Shaping a minibinder for a YubB ferredoxin-like protein

The target is a YubB ferredoxin-like domain-containing protein from Methylobacterium.

Target sequence: MANETTLRLTVSGPEASIADFRAAHIVENTNLGYAGSPVRLSFETFAAYPSGEGRNWAYKCWGSAYNAGYFEFIRDEPCLIECRFCAYDDDARPIFEAIARLFPDLSGTIEGEEEGGSYCLSGWIRDGGYTMEEFAWSREHYAKVHGRPYEDP

Starting binder, 88 residues: GSGFSAADFKEFGRLLAEVGRESMKLYHQAKRQILRSDGRLTEPLRRLLREAKARAEAAPSPRLRALAAKLDPEAFERSDAELEILFD

Folding the sequences together gives this model.
Amino acid sequence: MANETTLRLTVSGPEASIADFRAAHIVENTNLGYAGSPVRLSFETFAAYPSGEGRNWAYKCWGSAYNAGYFEFIRDEPCLIECRFCAYDDDARPIFEAIARLFPDLSGTIEGEEEGGSYCLSGWIRDGGYTMEEFAWSREHYAKVHGRPYEDP
Amino acid sequence: GSGFSAADFKEFGRLLAEVGRESMKLYHQAKRQILRSDGRLTEPLRRLLREAKARAEAAPSPRLRALAAKLDPEAFERSDAELEILFD
């Protein structure tokens, strides 16, 4: 049973802060299987996965049972990064909290859609804080997150 | 004791998803709820499990109905080890 939440994140701000964010958190992806790209926004760079812990640790500390999947740049510019990635079994709230806290001069938007149709979400990052609000799933929001229309199975 | 295992819950979810999209949503919501509550039974989880059980009892699948009979929404706690089984 796949429990993927697709997230579309835009962050913008001073060039130095964007460069620091990129260098620290968008790293080589050594797992290039079906779901991989050469780089990813790595949840592990925000909270290192301790040896011997189970998946529940990652679920609590990352808001995702696994590190980010399906990473994709939409825009990668000196003062702006827009990307899409997947969290597992939840919506990666601790990651967005960490981005806001570590990069208080960055602002951005968060859009998300859960593959089972249970929720959509929208949020923002600003001034060291963040929000994420869940709302009813819709085809319109699916298209906003994925950049393509929802197609019935 | 040994009523409804984590493995039973995964199979319940798999079969419930075959009933339809709304039943699949109930499973995903219940799973997220038990994970967010660290295995503790909460009122939102109880309500989701009651609805899922009712839909499963009405389904044509004998296997799904058998799992529904084992499900007790009033006593649905999960240990850390059981939560680990749910991740996959």

The binder rests mainly on its second and fifth helices. Helix 2 runs past the target's Gly116–Tyr119 loop and presents Lys31, Arg32 and Arg36 to an acidic patch formed by the target's Asp89, Asp90, Asp91 and Glu134. Helix 5 sets Glu84 and Phe87 against the target helix bearing Arg55, Asn56 and Tyr59. All structures and binding effects here are computed estimates, untested by experiment.

1. The first candidate makes the binder replacements Q33A, D80E and F87Y. Gln33 and Asp80 have no lasting target contact, while Phe87 lies against the target's Arg55, Asn56, Tyr59 and Ala65. The predicted grip tightens, and all three are carried forward. Tyr87 keeps those neighbors and adds hydrogen bonds to Asn56 and, through backbone, Tyr66. A ring that also bonds plausibly suits this partly polar site, though its contribution is not isolated.

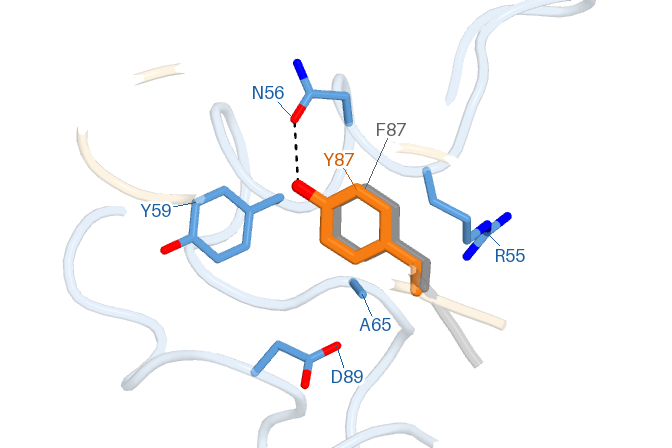
F87Y beside target Arg55, Asn56, Tyr59 and Ala65, with the old side chain gray, the new one orange and target residues blue. Here and below, any dashes link polar atoms that lie close in one sampled model; the description keeps to bonds found in a majority of the models.

2. Next come M24K, A30V, R50E and R78F. Of the old residues, only Met24 steadily touches the target, at Gly116. The set appears beneficial to predicted binding and is kept. Lys24 still meets Gly116, the others remain out of contact, and the binder's His28 gains contact with target Glu114 and Glu115. Helix 2 may sit better, but no single replacement can be credited.

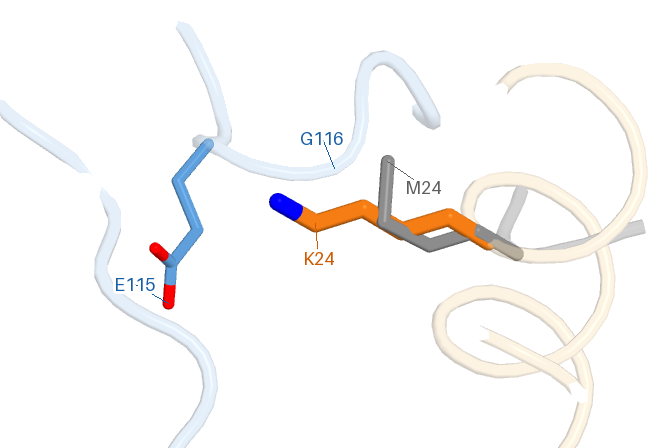
M24K near target Glu115 and Gly116.

3. This candidate combines R21E, K31F, R32Q and L83M. Arg21, Lys31 and Arg32 form salt bridges with target Asp152, Asp89 and the Asp90/Asp91/Glu134 cluster, respectively; Leu83 grazes target Asn56. Predicted binding trails far behind the best design so far. No reliable bound arrangement emerges, probably because so much positive charge is withdrawn from an acidic surface.

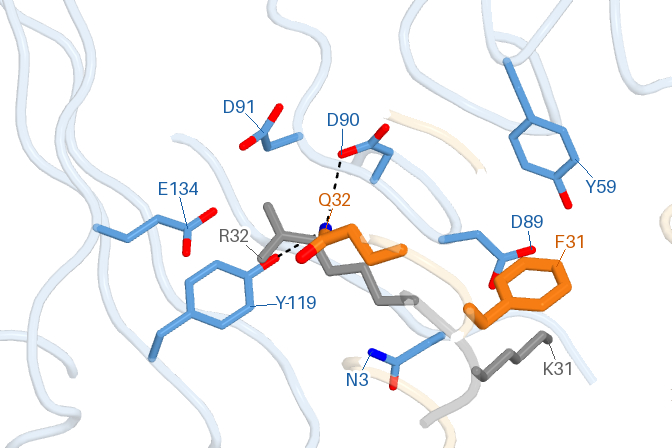
R32Q and K31F near target Asp89, Asp90, Asp91 and Glu134.

4. G20D alters a loop residue with no steady target contact, and K25R a helix 2 residue lying along target Gly117 and Ser118. The predicted outcome is a gain over the best design so far, and both are adopted. Arg25 touches the same residues and Asp20 stays out of contact, so the contacts do not explain the improvement.

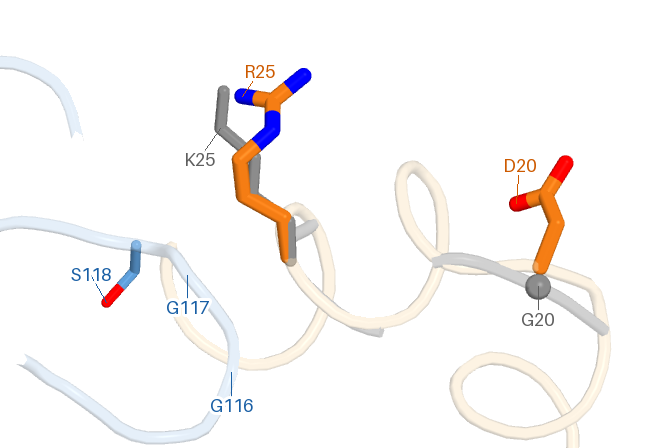
K25R and G20D with target Gly116, Gly117 and Ser118.

5. K24G replaces the lysine resting on target Gly116, and R36Q an arginine salt-bridged to target Asp90, Asp91 and Glu134. Together they greatly weaken predicted binding. Gly24 loses its contact, Gln36 merely brushes Tyr59 and Asp90, and the binder's His28 leaves Glu114 and Glu115. Lost charge pairing is a likely cause, and glycine may also loosen the helix.

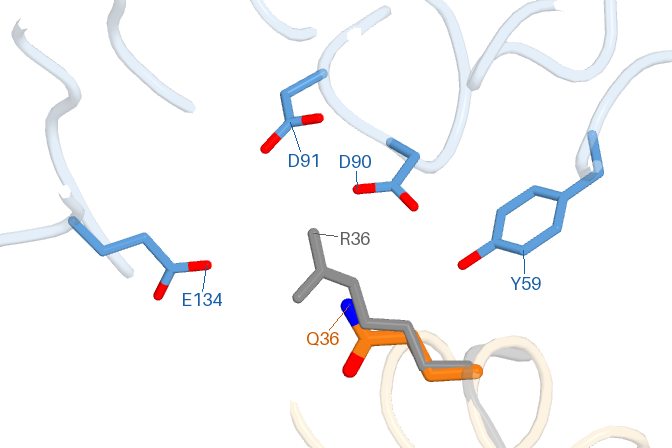
R36Q near target Tyr59, Asp90, Asp91 and Glu134.

6. Consider H28L with R32K. His28 nestles among target Asn3 and Glu114–Gly116, hydrogen-bonding to Glu114; Arg32 bridges the acidic cluster and leans on target Tyr119. The binder ends up binding much worse in the model. Leu28 loses Glu114, and Lys32 retains a salt bridge only to Asp91. Lysine preserves the charge, but apparently cannot span the carboxylates as arginine's broad guanidinium group does.

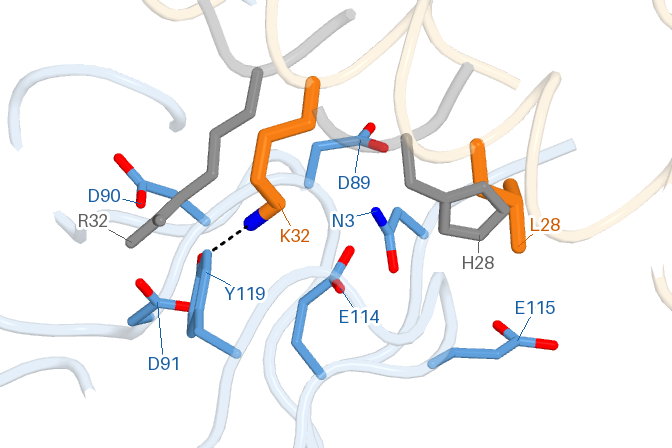
R32K and H28L near target Asp90, Asp91, Glu114 and Tyr119.

7. H28V and R32Y alter the same pair, the partners of target Glu114 and the acidic cluster. The modelled grip loosens sharply. Val28 touches only Ser118. Tyr32 finds Asn3, Asp89 and Tyr119 and hydrogen-bonds to Glu114, but forms no salt bridges, and the binder's Arg36 loses Asp91. The new aromatic contacts seem a poor exchange for charge pairing.

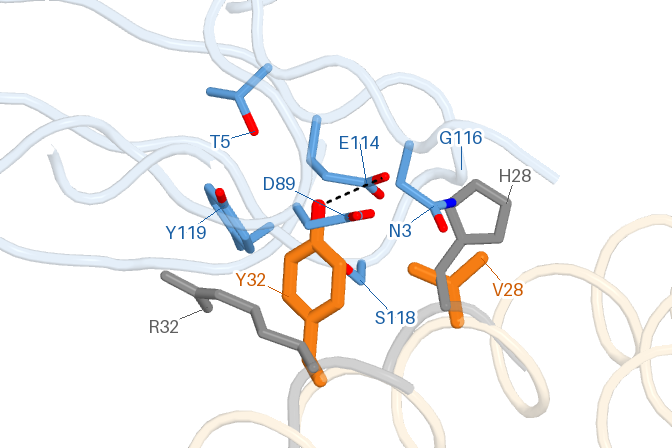
R32Y and H28V near target Asn3, Asp89, Glu114, Ser118 and Tyr119.

8. R25S and L35T change the residues lying against target Gly117 and Ser118, and Tyr59 and Asp89, respectively. The pair appears strongly detrimental to predicted binding. Ser25 hydrogen-bonds to Ser118 but misses Gly117, Thr35 keeps only Tyr59, and the binder's His28 loses its bond to Glu114. The shorter side chains probably cover too little surface, despite the added hydrogen bonding.

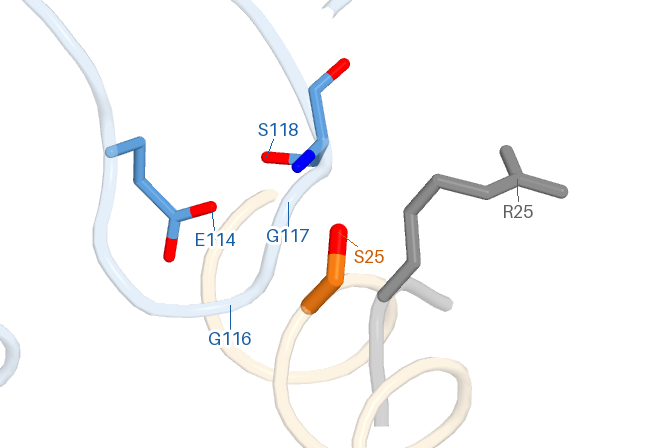
R25S beside target Glu114 and Gly116–Ser118.

9. This candidate carries L35F, R36Y, Y87P and D88F. Leu35 touches target Tyr59 and Asp89, Arg36 the acidic cluster, and Tyr87 the site around target Asn56; Asp88 bonds backbone to backbone with target Met1. Computed binding falls far short of the best design so far. The model finds no dependable placement. Both contact helices change, and losing Arg36's charge along with Tyr87's ring could disrupt both footholds.

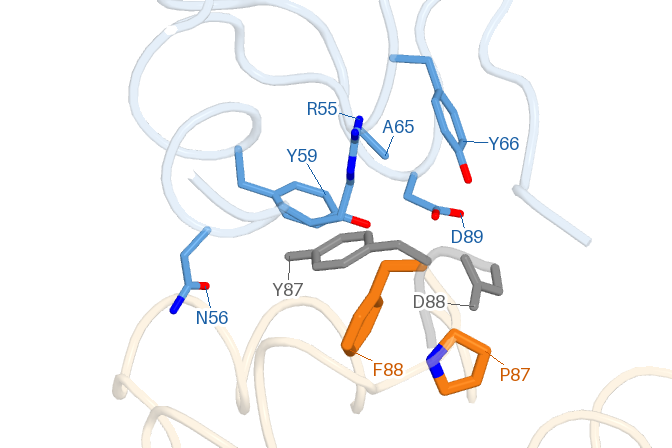
Y87P and D88F near target Arg55, Asn56, Tyr59, Ala65 and Tyr66.

10. R36Q is now paired with D38N. Arg36 bridges the acidic cluster, and Asp38, in the following loop, pairs with target Lys60. Against the best design so far, the predicted result is a large loss. Both amides make only glancing contact, with no changes noted elsewhere. This suggests that polarity cannot substitute for charge at one or both positions.

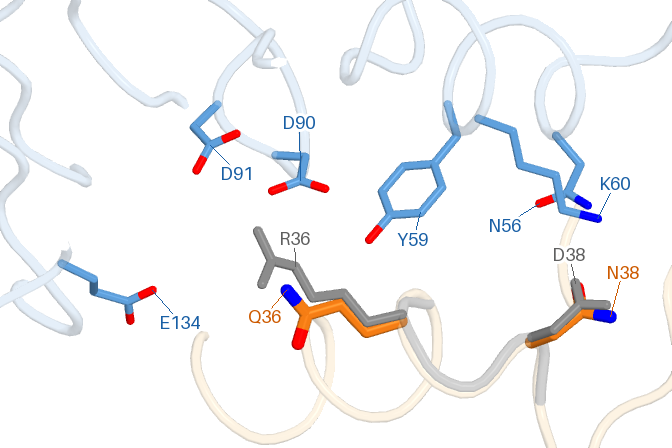
R36Q and D38N near target Lys60, Asp90, Asp91 and Glu134.

11. Here the replacements are R25L, L83R and D88N. Arg25 covers target Gly117 and Ser118, Leu83 skims target Asn56, and Asp88 bonds to target Met1. They substantially weaken computed binding. Leu25 reaches only Ser118, Arg83 remains marginal, and Asn88 loses the backbone bond. The binder's Lys24 and His28 also release Gly116 and Glu114, suggesting poorer seating of helix 2.

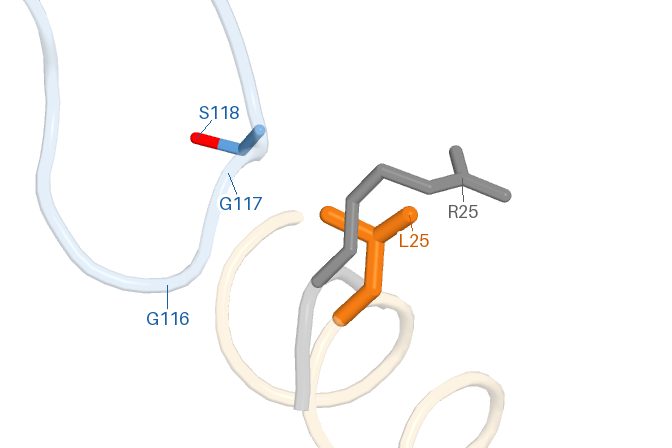
R25L beside target Gly116, Gly117 and Ser118.

12. R25K, H28F and L35F change the residues facing target Gly117 and Ser118, Glu114, and Tyr59, respectively. The binder is expected to bind much worse. Lys25 and Phe35 keep their predecessors' partners. Phe28 still touches Glu114 but cannot hydrogen-bond to it and loses Glu115, while the binder's Lys24 leaves Gly116. Histidine's polarity may matter, although this candidate also undoes part of candidate 4.

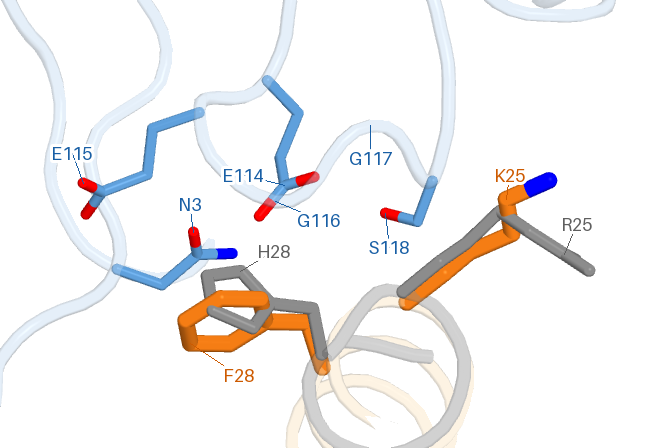
H28F and R25K near target Asn3 and Glu114–Ser118.

13. R32K is combined with Y87F. Arg32 bridges the acidic cluster, and Tyr87 hydrogen-bonds to target Asn56. The predicted hold slackens greatly. Lys32 engages only Tyr119, while Phe87 keeps the ring contacts and backbone bond but loses the hydrogen bond to Asn56. Lysine again fails to reproduce arginine's network, though the missing hydroxyl may share responsibility.

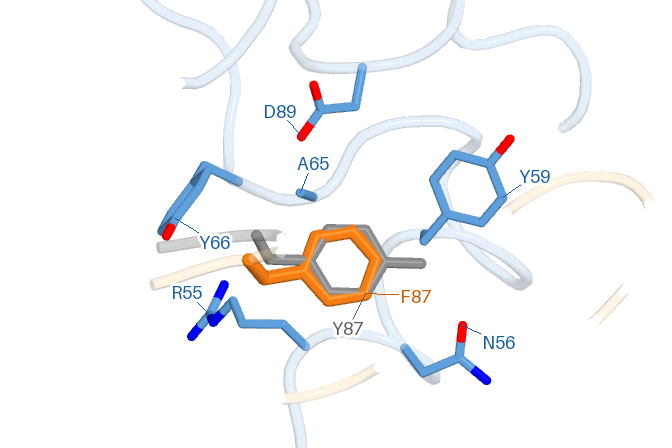
Y87F beside target Arg55, Asn56, Tyr59, Ala65 and Tyr66.

14. R32F and D38E replace the salt-bridge partners of the target's acidic cluster and Lys60. They appear highly detrimental to modelled binding. Phe32 lies against Asp89, Glu114 and Tyr119 with no charge to offer, and Glu38 only grazes Lys60. Glutamate retains aspartate's charge, so its extra length may misplace the carboxylate.

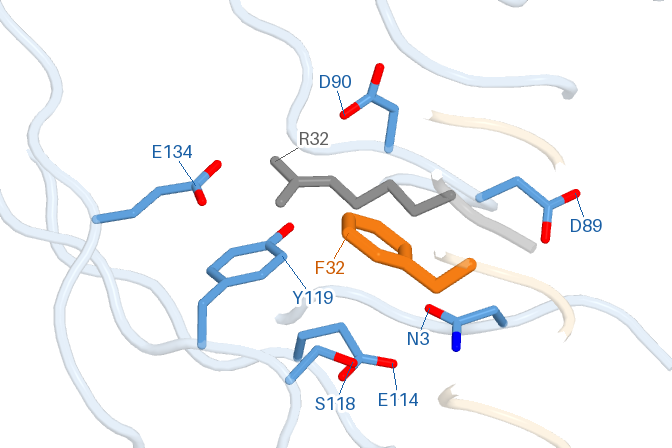
R32F near target Asp89, Asp90, Glu114, Tyr119 and Glu134.

15. This candidate brings together H28Y, L35R, A68L and E84D. His28 bonds to target Glu114, Leu35 rests on target Tyr59 and Asp89, and Glu84 bonds to the backbone of target Arg55 and Asn56; Ala68 has no stable contact. Predicted binding lags well behind the best design so far. No trustworthy complex results, leaving the cause uncertain. Tyrosine or arginine may crowd the interface, and aspartate may be too short to reach.

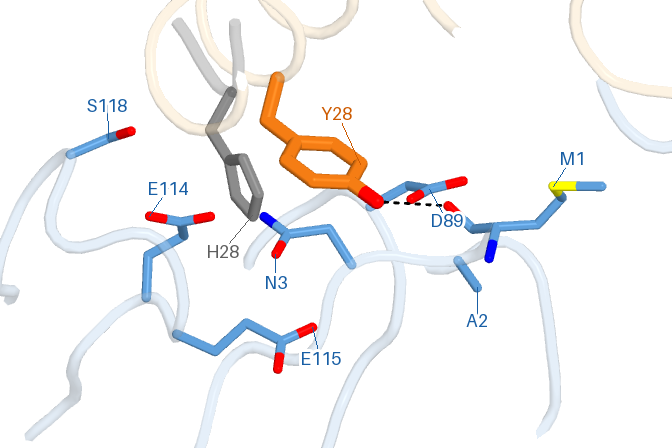
H28Y near target Met1, Asn3, Asp89, Glu114 and Glu115.

16. R25L and L35I alter the contacts with target Gly117 and Ser118, and with Tyr59 and Asp89. The predicted outcome is a large loss. Leu25 keeps only Ser118 and Ile35 only Tyr59, while the binder's Lys24 and His28 lose Gly116 and Glu114. Like threonine, isoleucine branches close to the backbone and misses Asp89, so shape may matter alongside hydrophobicity.

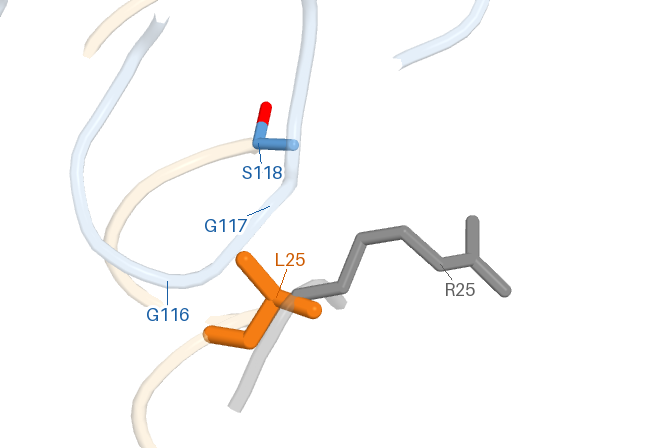
R25L with target Gly116, Gly117 and Ser118.

The best design overall is candidate 4, predicted to bind far better than the start, with a confidently modelled interface. It carries G20D, M24K, K25R, A30V, Q33A, R50E, R78F, D80E and F87Y.

Final binder: GSGFSAADFKEFGRLLAEVDRESKRLYHQVKRAILRSDGRLTEPLRRLLEEAKARAEAAPSPRLRALAAKLDPEAFEFSEAELEILYD

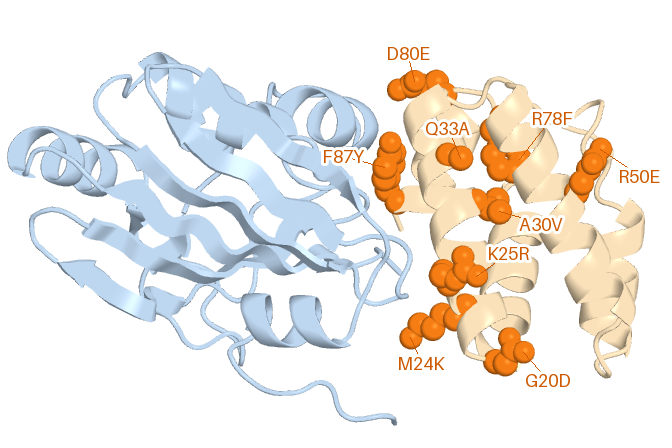
The final complex, with the target pale blue, the binder pale orange and side chains that differ from the start as orange spheres.

The predictions favor a positively charged face on binder helix 2: Arg32 and Arg36 for target Asp90, Asp91 and Glu134, Lys31 for Asp89, and Arg21 for Asp152. Along the target's Glu114–Ser118 stretch, they favor long side chains at binder positions 24 and 25 and a hydrogen-bonding histidine at 28. Around the target's Arg55–Lys60 helix, the preferred binder residues are Leu35 for nonpolar contact, Asp38 for a salt bridge, Glu84 for backbone hydrogen bonds and Tyr87 for its ring and hydroxyl.

The predictions disfavor neutralizing the salt bridges, shortening residues 24 and 25, and replacing His28 with a nonpolar residue. Even conservative changes such as R32K, D38E and L35I occur only in much poorer candidates. Because every candidate changes several residues, these preferences are inferences from combinations.